Biochemist: The target is the ParE-like toxin of a type II toxin-antitoxin system from Caenispirillum bisanense, possibly one domain of it: MTHLVALPRFQKAAKKMRPAEKAALHDAIRAVVADPAVGDMKVGDLAGTRVHKYRYQATQMLLAYSVSDDGGTITLQAIGTHENFYRDLKRD

The starting antibody Fv, numbered sequentially along each chain, is: VH: EVQLVESGGGLVQPGGSLRLSCAASGFTIGNYDMHWVRQAPGKGLEWVSAIKGGSGATYYADSVKGRFTISRDNSKNTLYLQMNSLRAEDTAVYYCAREDYDDYNPEESKWVWGQGTLVTVSS VL: DIQMTQSPSSLSASVGDRVTITCQASQDIIYALNWYQQKPGKAPKLLIYDADDLDTGVPSRFSGSGSGTDFTFTISSLQPEDIATYYCQQPLLYPYTFGQGTKVEIK

A model of the two together, with the target as the first chain:
């Protein structure tokens, strides 16, 4: 069975979201669980990371995650918008 | 006032069918995630099915997949559960519930429940 | 499917006692955890959502905490009207799942 793990930075970001933002995030997480390949695989410094784009109202959100080699674990790494998203991912 | 009123329960033999209805008032049913949750006599709560607000995407517990169908009629503001091939283990009080996934009405509960309708499947 | 395990299955306490119920998820559900109260013969009532947020109109003696897989529900000072069965539930992944319930009684 596929298992979720949320990194501490992800949990912290999710905790700050308003209820409607959390609802959109839950739908995005469900999409990733249903198809772990839905996010675009990143290259270079972010190799091994996938990014799933989803909308919250007028804003495009990015959900970064990775999938274990056996496909059994999905690790939720980060959420955000384009402005700070890749910077925050690279610092990790 | 927001209300959910279930109906359509009753006594049915194994292999039979029933359709449950949940009449909603005080809100537009298509804007919310709507759920069926059941409780066998003396037992805990079991989630049965959901239909998403907006898209109308549907989801089912494994125990009812292929036998039960959730649907809604937005013009009648009513949620339905079509239950086919009923089994003794489907005997329960069936609750209709509204989930306010978007905090659409912040002055109201995030989960509003009806009072339930009893389905008894017995020979 | 995410299994939700509550402890204890039942408890007895006196009016004014602090009551604690735990809920463990079989995998990380972040903060997506609801607590419900069900009084005998009644429909469930949401008390707490997102692990630690009180629903509208819920008395402040009820609280929740936890994240990830381990969650706690607390009644700070048990009242006679709190006789009920309490359920945790994860609303993150389908199928939504409930704990088996905790029956709370007054001595």
């Amino acid at each position: 069975m596929t298992h979720l793990v949320a990194l501490p930075r992800f949990q912290k970001a999710a905790k700050k979201m308003r209820p409607a933002e959390k609802a959109a995030l839950h739908d995005a997480i469900r999409a990733v669980v249903a198809d772990p390949a839905v996010g675009d695989m990143k290259v270079g410094d972010l190799a091994g990371t996938r990014v799933h784009k989803y909308r919250y109202q007028a804003t495009q959100m990015l959900l970064a995650y990775s999938v274990s080699d056996d496909g059994g674990t999905i690790t939720l790494q980060a959420i955000g918008t384009h402005e700070n998203f890749y910077r925050d991912l690279k610092r990790d | 006032e927001v209300q959910l009123v279930e109906s359509g329960g009753g006594l049915v033999q194994p292999g039979g069918s029933l359709r449950l209805s949940c009449a909603a008032s005080g809100f537009t049913i298509g804007n919310y995630d709507m759920h069926w949750v059941r409780q066998a006599p003396g037992k805990g709560l079991e989630w049965v099915s959901a239909i998403k607000g907006g898209s109308g995407a549907t989801y089912y517990a494994d125990s009812v997949k292929g036998r039960f169908t959730i649907s809604r009629d937005n013009s009648k503001n009513t949620l339905y559960l079509q239950m086919n091939s009923l089994r003794a283990e489907d005997t329960a009080v069936y609750y209709c519930a509204r989930e306010d996934y978007d905090d659409y009405n912040p002055e109201e509960s995030k989960w509003v429940w009806g009072q339930g309708t009893l389905v008894t499947v017995s020979s | 499917d995410i299994q939700m395990t509550q402890s204890p299955s039942s408890l007895s306490a006196s009016v004014g006692d602090r009551v604690t119920i735990t809920c463990q998820a079989s995998q990380d559900i972040i903060y997506a955890l609801n607590w419900y109260q069900q009084k005998p013969g009644k429909a469930p009532k949401l008390l707490i959502y997102d692990a630690d947020d009180l629903d509208t109109g819920v008395p402040s003696r009820f609280s929740g905490s936890g994240s990830g897989t381990d969650f706690t529900f607390t009644i700070s000072s048990l009242q006679p009207e709190d006789i009920a069965t309490y359920y945790c539930q994860q609303p993150l992944l389908y199928p939504y799942t409930f704990g088996q319930g905790t029956k709370v009684e007054i001595k």

Structural biologist: None of these binders has been made or assayed, so all structures and binding effects are predictions.

Biochemist: What does light Leu92→Phe do in CDR-L3?

Structural biologist: The leucine rests against target His26, and its backbone hydrogen-bonds to target Arg30. Phenylalanine is predicted to destabilize the complex greatly, so the starting design remains the parent. No reliable binding mode emerges, perhaps because the rigid ring cannot fit where leucine does.

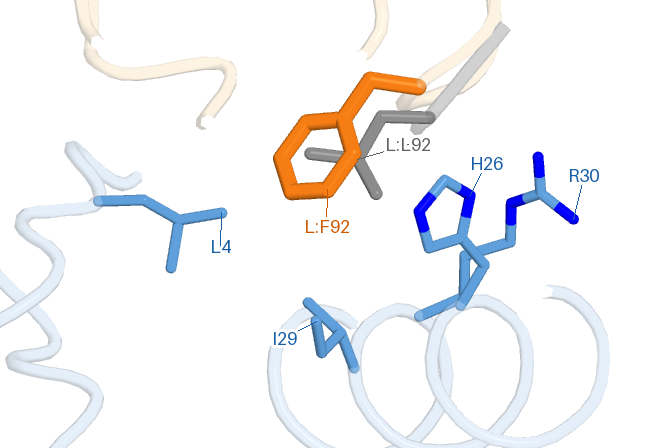
Light Leu92→Phe, with the old side chain in gray, the new one in orange, and target Leu4, His26, Ile29 and Arg30 in blue. These views use one predicted model apiece and draw its polar contacts as dashes; the text counts only contacts that most of the models share.

Biochemist: And light Tyr31→Lys, in CDR-L1?

Structural biologist: This tyrosine lies against target Gln11 and Lys15. A large destabilization is predicted, and the variant cannot be placed with confidence. Losing the tyrosine's contacts and putting a positive charge near target Lys15 may both contribute.

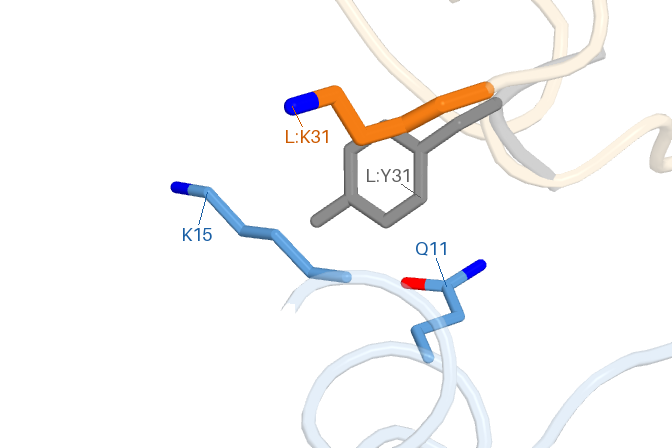
Light Tyr31→Lys, overlaid on the parent's pose, with target Gln11 and Lys15.

Biochemist: How does light Tyr94→Glu fare?

Structural biologist: The CDR-L3 tyrosine leans on target Arg30. Glutamate is predicted to destabilize the complex severely, leaving the binding geometry uncertain. Although an acid could pair with arginine, a ring's broad surface seems more useful here.

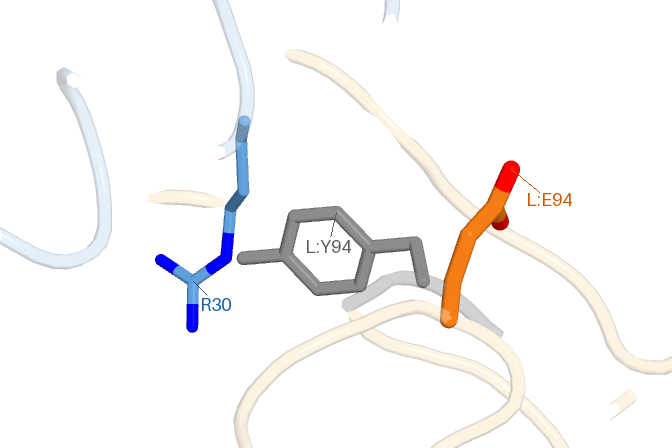
Light Tyr94→Glu beside target Arg30.

Biochemist: What about heavy Glu107→Trp, in CDR-H3?

Structural biologist: The glutamate has no consistent contact with the target. Tryptophan is predicted to stabilize the complex, and this variant becomes the parent. The new residue has no consistent contact either, but heavy Tyr101 and light Tyr49 now reach target Pro19, and light Leu93 reaches target Leu4. The effect is probably indirect, perhaps through how the loop sits.

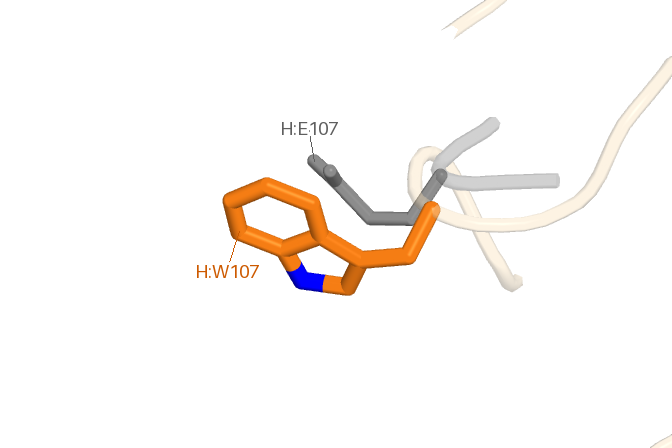
Heavy Glu107→Trp, with no target residue close enough to draw.

Biochemist: What happens with light Leu92→Val?

Structural biologist: This replaces the leucine that contacts target His26 and bonds through its backbone to target Arg30. The prediction is a far less stable complex. The binder shifts, valine only grazes target Arg30 and Val33, and light Tyr49 leaves target Pro19. A shorter side chain branching close to the backbone apparently cannot fill leucine's place.

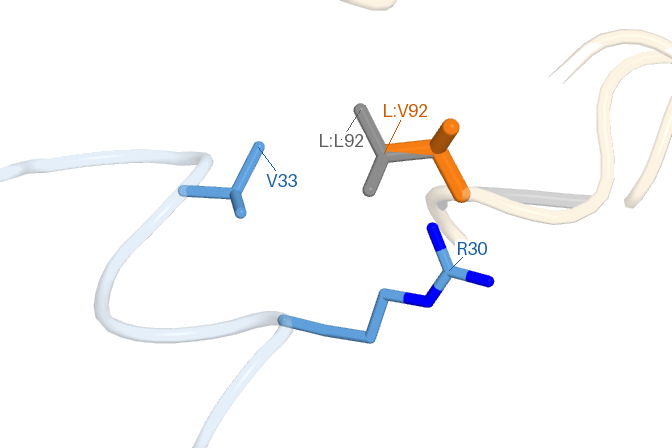
Light Leu92→Val, with the parent overlaid on the new pose, near target Arg30 and Val33.

Biochemist: And light Leu92→Glu?

Structural biologist: The same contacts with target His26 and Arg30 are involved. Glutamate is also predicted to destabilize the complex greatly, and it yields no dependable pose. Burying a charge is probably costly, and the substitutions here together suggest that both leucine's shape and its hydrophobicity matter.

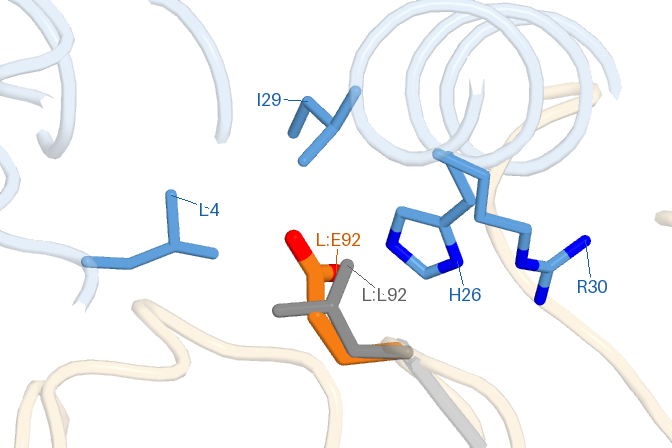
Light Leu92→Glu, overlaid on the parent's pose, with target Leu4, His26, Ile29 and Arg30.

Biochemist: What comes of light Gln27→Ser, in CDR-L1?

Structural biologist: Glutamine touches target His3 and hydrogen-bonds to the backbone of target Leu4. Predicted stability hardly moves, so the parent stays. Serine keeps the hydrogen bond but gives up the histidine contact, while light Asp28 gains a backbone-to-backbone bond with target Leu4, which may compensate.

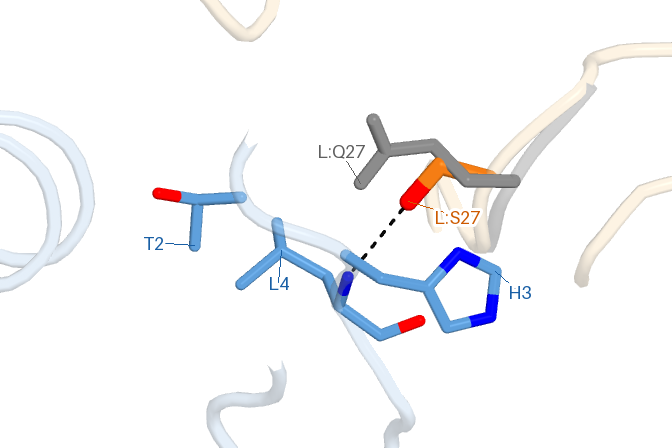
Light Gln27→Ser with target Thr2, His3 and Leu4.

Biochemist: In the same loop, what does light Ala32→Val do?

Structural biologist: Alanine only brushes target His26. The substitution is predicted to stabilize the complex and is carried forward. Valine sits against that histidine, plausibly filling spare space. Light Ile30 gains contact with target Ala6, and light Tyr31 with target Ala14 and Lys22. In exchange, light Ile30 loses target Phe10, heavy Tyr101 loses target Pro19, and heavy Asp103 loses a salt bridge to target Arg18.

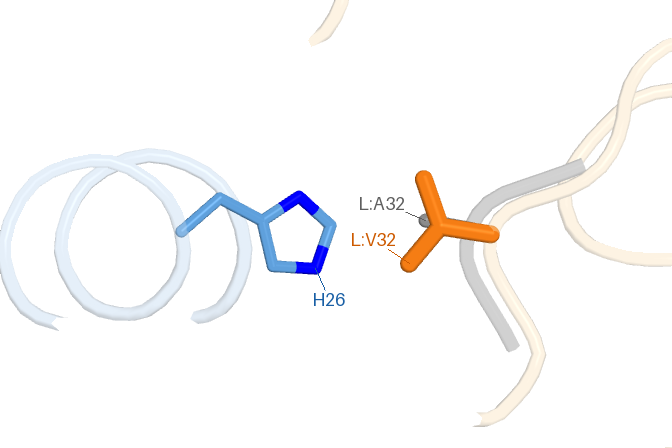
Light Ala32→Val beside target His26.

Biochemist: How about light Tyr94→Phe?

Structural biologist: This is the tyrosine lying against target Arg30. The complex is predicted to be about as stable as before, and the parent is retained. Phenylalanine makes the same contact. Taken with the glutamate variant, that suggests the ring matters and the hydroxyl is dispensable.

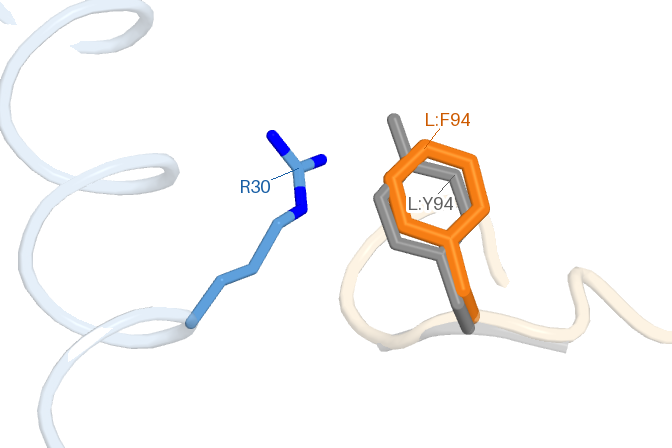
Light Tyr94→Phe beside target Arg30.

Biochemist: And heavy Asn31→Ser, in CDR-H1?

Structural biologist: The asparagine makes no lasting contact with the target. The substitution is predicted to be neutral and is not kept. Serine does not engage the target either, which probably explains the result.

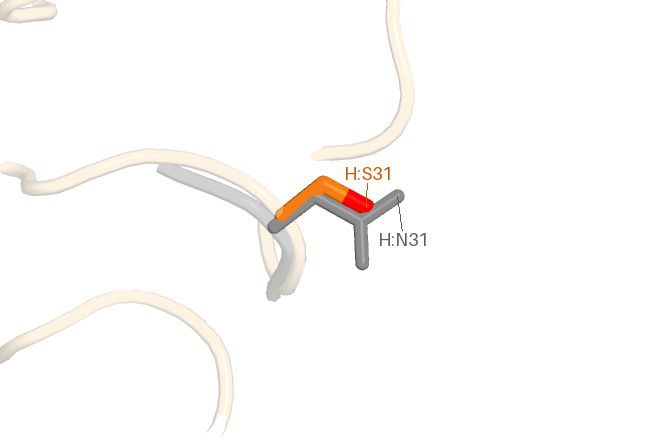
Heavy Asn31→Ser, with no target residue near enough to show.

Biochemist: What does light Tyr31→Phe do?

Structural biologist: In the current parent, this tyrosine nestles among target Ala14, Lys15, Lys22 and His26, and hydrogen-bonds to the histidine. Removing its hydroxyl is predicted to destabilize the complex sharply. Phenylalanine keeps the other neighbors but loses target His26 altogether, while light Gln27 gains a hydrogen bond to the backbone of target Thr2. The hydroxyl appears to anchor the ring to the histidine.

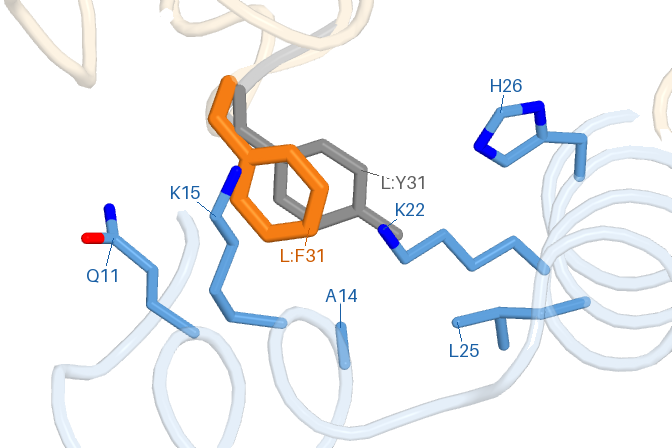
Light Tyr31→Phe among target Gln11, Ala14, Lys15, Lys22, Leu25 and His26.

Biochemist: What about light Asp52→Tyr, in CDR-L2?

Structural biologist: The aspartate forms a salt bridge with target Lys15. With tyrosine, a less stable complex is predicted. The new ring lies against that lysine but cannot pair with its charge. Light Tyr31 also loses contact with it, and light Asp53 switches its salt bridge from target Lys15 to Lys22. Target Lys15 seems better served by acidic partners.

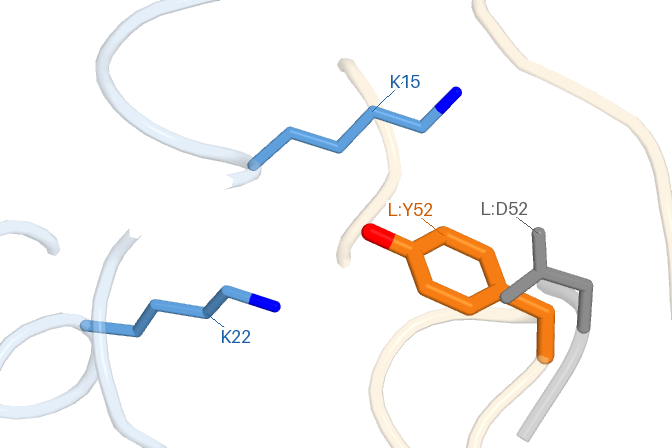
Light Asp52→Tyr with target Lys15 and Lys22.

Biochemist: How does heavy Tyr101→Met fare?

Structural biologist: This CDR-H3 tyrosine covers target Lys22, Ala23 and His26. Predicted stability is essentially unchanged, so tyrosine stays. Methionine merely skims target Pro19 and Ala23, and the contacts do not explain why losing that packing costs so little.

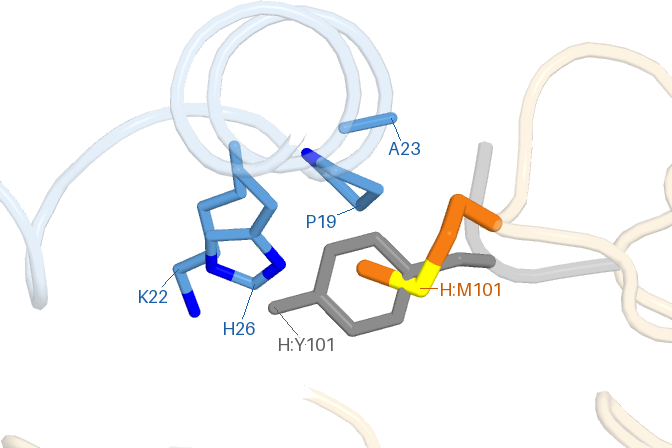
Heavy Tyr101→Met with target Pro19, Lys22, Ala23 and His26.

Biochemist: And light Val32→Asn?

Structural biologist: Valine presses against target His26. Asparagine is predicted to destabilize the complex greatly. It hydrogen-bonds to the histidine itself, while light Tyr31 loses both its bond and its packing there. Heavy Tyr101 gains contacts with target Pro19 and Ala20, as does light Asp28 with target Leu4. Asparagine may be competing away the tyrosine's partner, echoing light Tyr31→Phe.

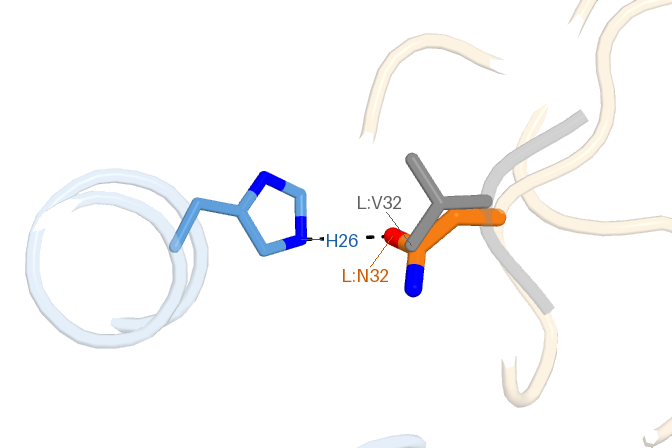
Light Val32→Asn beside target His26.

Biochemist: What happens with light Asp28→Thr, in CDR-L1?

Structural biologist: Aspartate contacts target Val5 and hydrogen-bonds to the backbone of target Ala6. The substitution is predicted to destabilize the complex. Threonine touches target Leu4 and Val5 but lacks the hydrogen bond, and light Ile30 also loses target Ala6. That bond probably helps hold the loop against the target's strand.

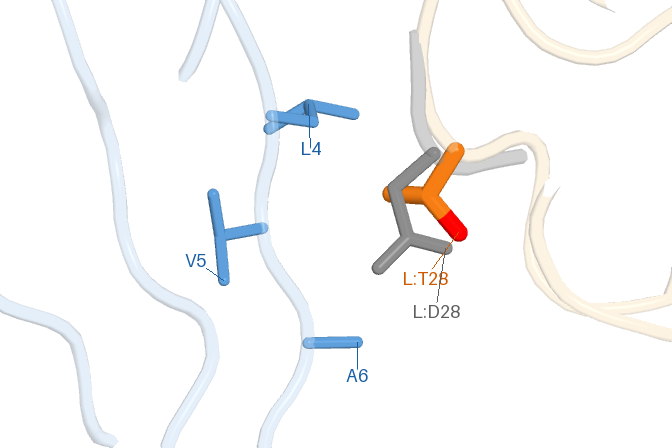
Light Asp28→Thr with target Leu4, Val5 and Ala6.

Biochemist: What does heavy Asp102→Ser do in CDR-H3?

Structural biologist: The aspartate sits against target Ala20. Serine is predicted to stabilize the complex, making this variant the parent. It scarcely meets that alanine, but heavy Tyr101 gains a backbone-to-backbone hydrogen bond there. Heavy Tyr101 and light Tyr49 also pick up target Pro19, which heavy Asp103 releases. A smaller, uncharged residue may let its neighbors settle against the helix.

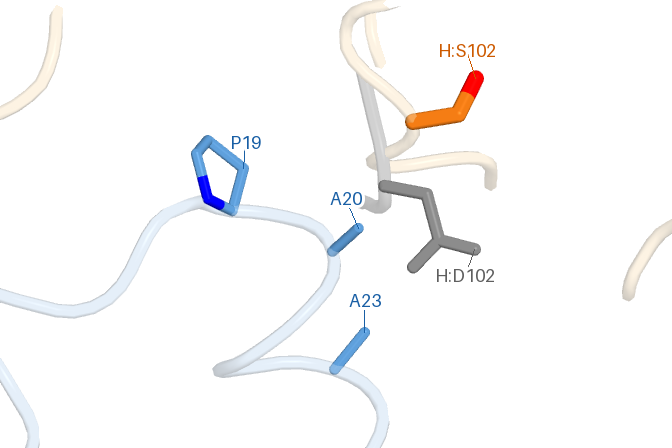
Heavy Asp102→Ser with target Pro19, Ala20 and Ala23.

Biochemist: And heavy Asp100→Arg, in the same loop?

Structural biologist: This aspartate has no persistent partner on the target. Reversing its charge leaves predicted stability about level, so the parent stands. Arginine finds no partner either. Heavy Tyr101 loses its bond to target Ala20 and light Tyr49 leaves target Pro19, which cautions against crediting those contacts alone for the previous gain.

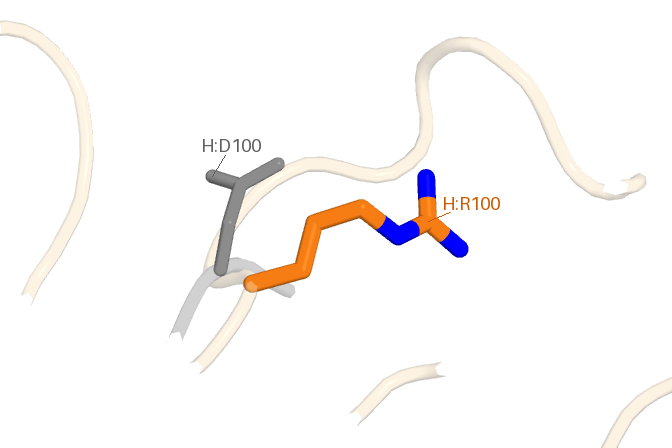
Heavy Asp100→Arg, with no target residue close enough to appear.

Biochemist: Which design comes out best overall?

Structural biologist: The one carrying heavy Glu107→Trp, light Ala32→Val and heavy Asp102→Ser. Its complex is predicted to be far more stable than the starting one, and its interface is modelled with confidence. Its sequence is: VH: EVQLVESGGGLVQPGGSLRLSCAASGFTIGNYDMHWVRQAPGKGLEWVSAIKGGSGATYYADSVKGRFTISRDNSKNTLYLQMNSLRAEDTAVYYCAREDYSDYNPWESKWVWGQGTLVTVSS VL: DIQMTQSPSSLSASVGDRVTITCQASQDIIYVLNWYQQKPGKAPKLLIYDADDLDTGVPSRFSGSGSGTDFTFTISSLQPEDIATYYCQQPLLYPYTFGQGTKVEIK

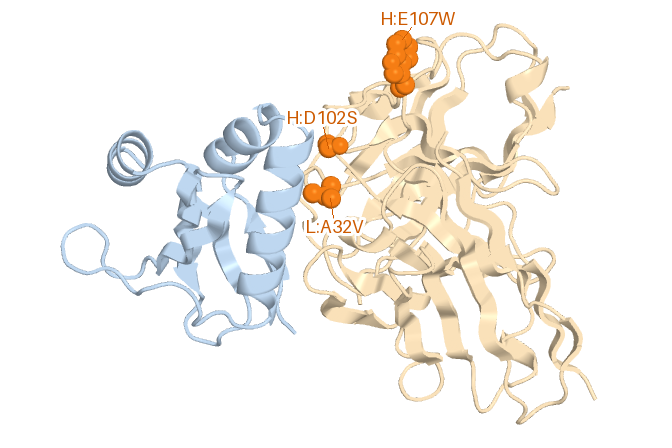
The whole final complex, with the target in pale blue, the binder in pale orange and the substituted side chains as orange spheres.

Biochemist: So what does this target want from a binder?

Structural biologist: The predictions favor a close light-chain fit around target His26 and Arg30. That means leucine at light 92, tyrosine with its hydroxyl at light 31, a compact hydrophobic residue such as valine at light 32, and an aromatic ring at light 94. They also favor aspartate at light 52 to pair with target Lys15, and at light 28 to bond to the backbone of target Ala6. In the more tolerant heavy chain, they prefer serine at 102 and tryptophan at 107, probably for indirect reasons.

They argue against reshaping light Leu92, putting charges at light 31, 92 or 94, or trading those light-chain aspartates' polar bonds for packing alone. They also disfavor a polar residue at light 32 that competes with light Tyr31 for target His26.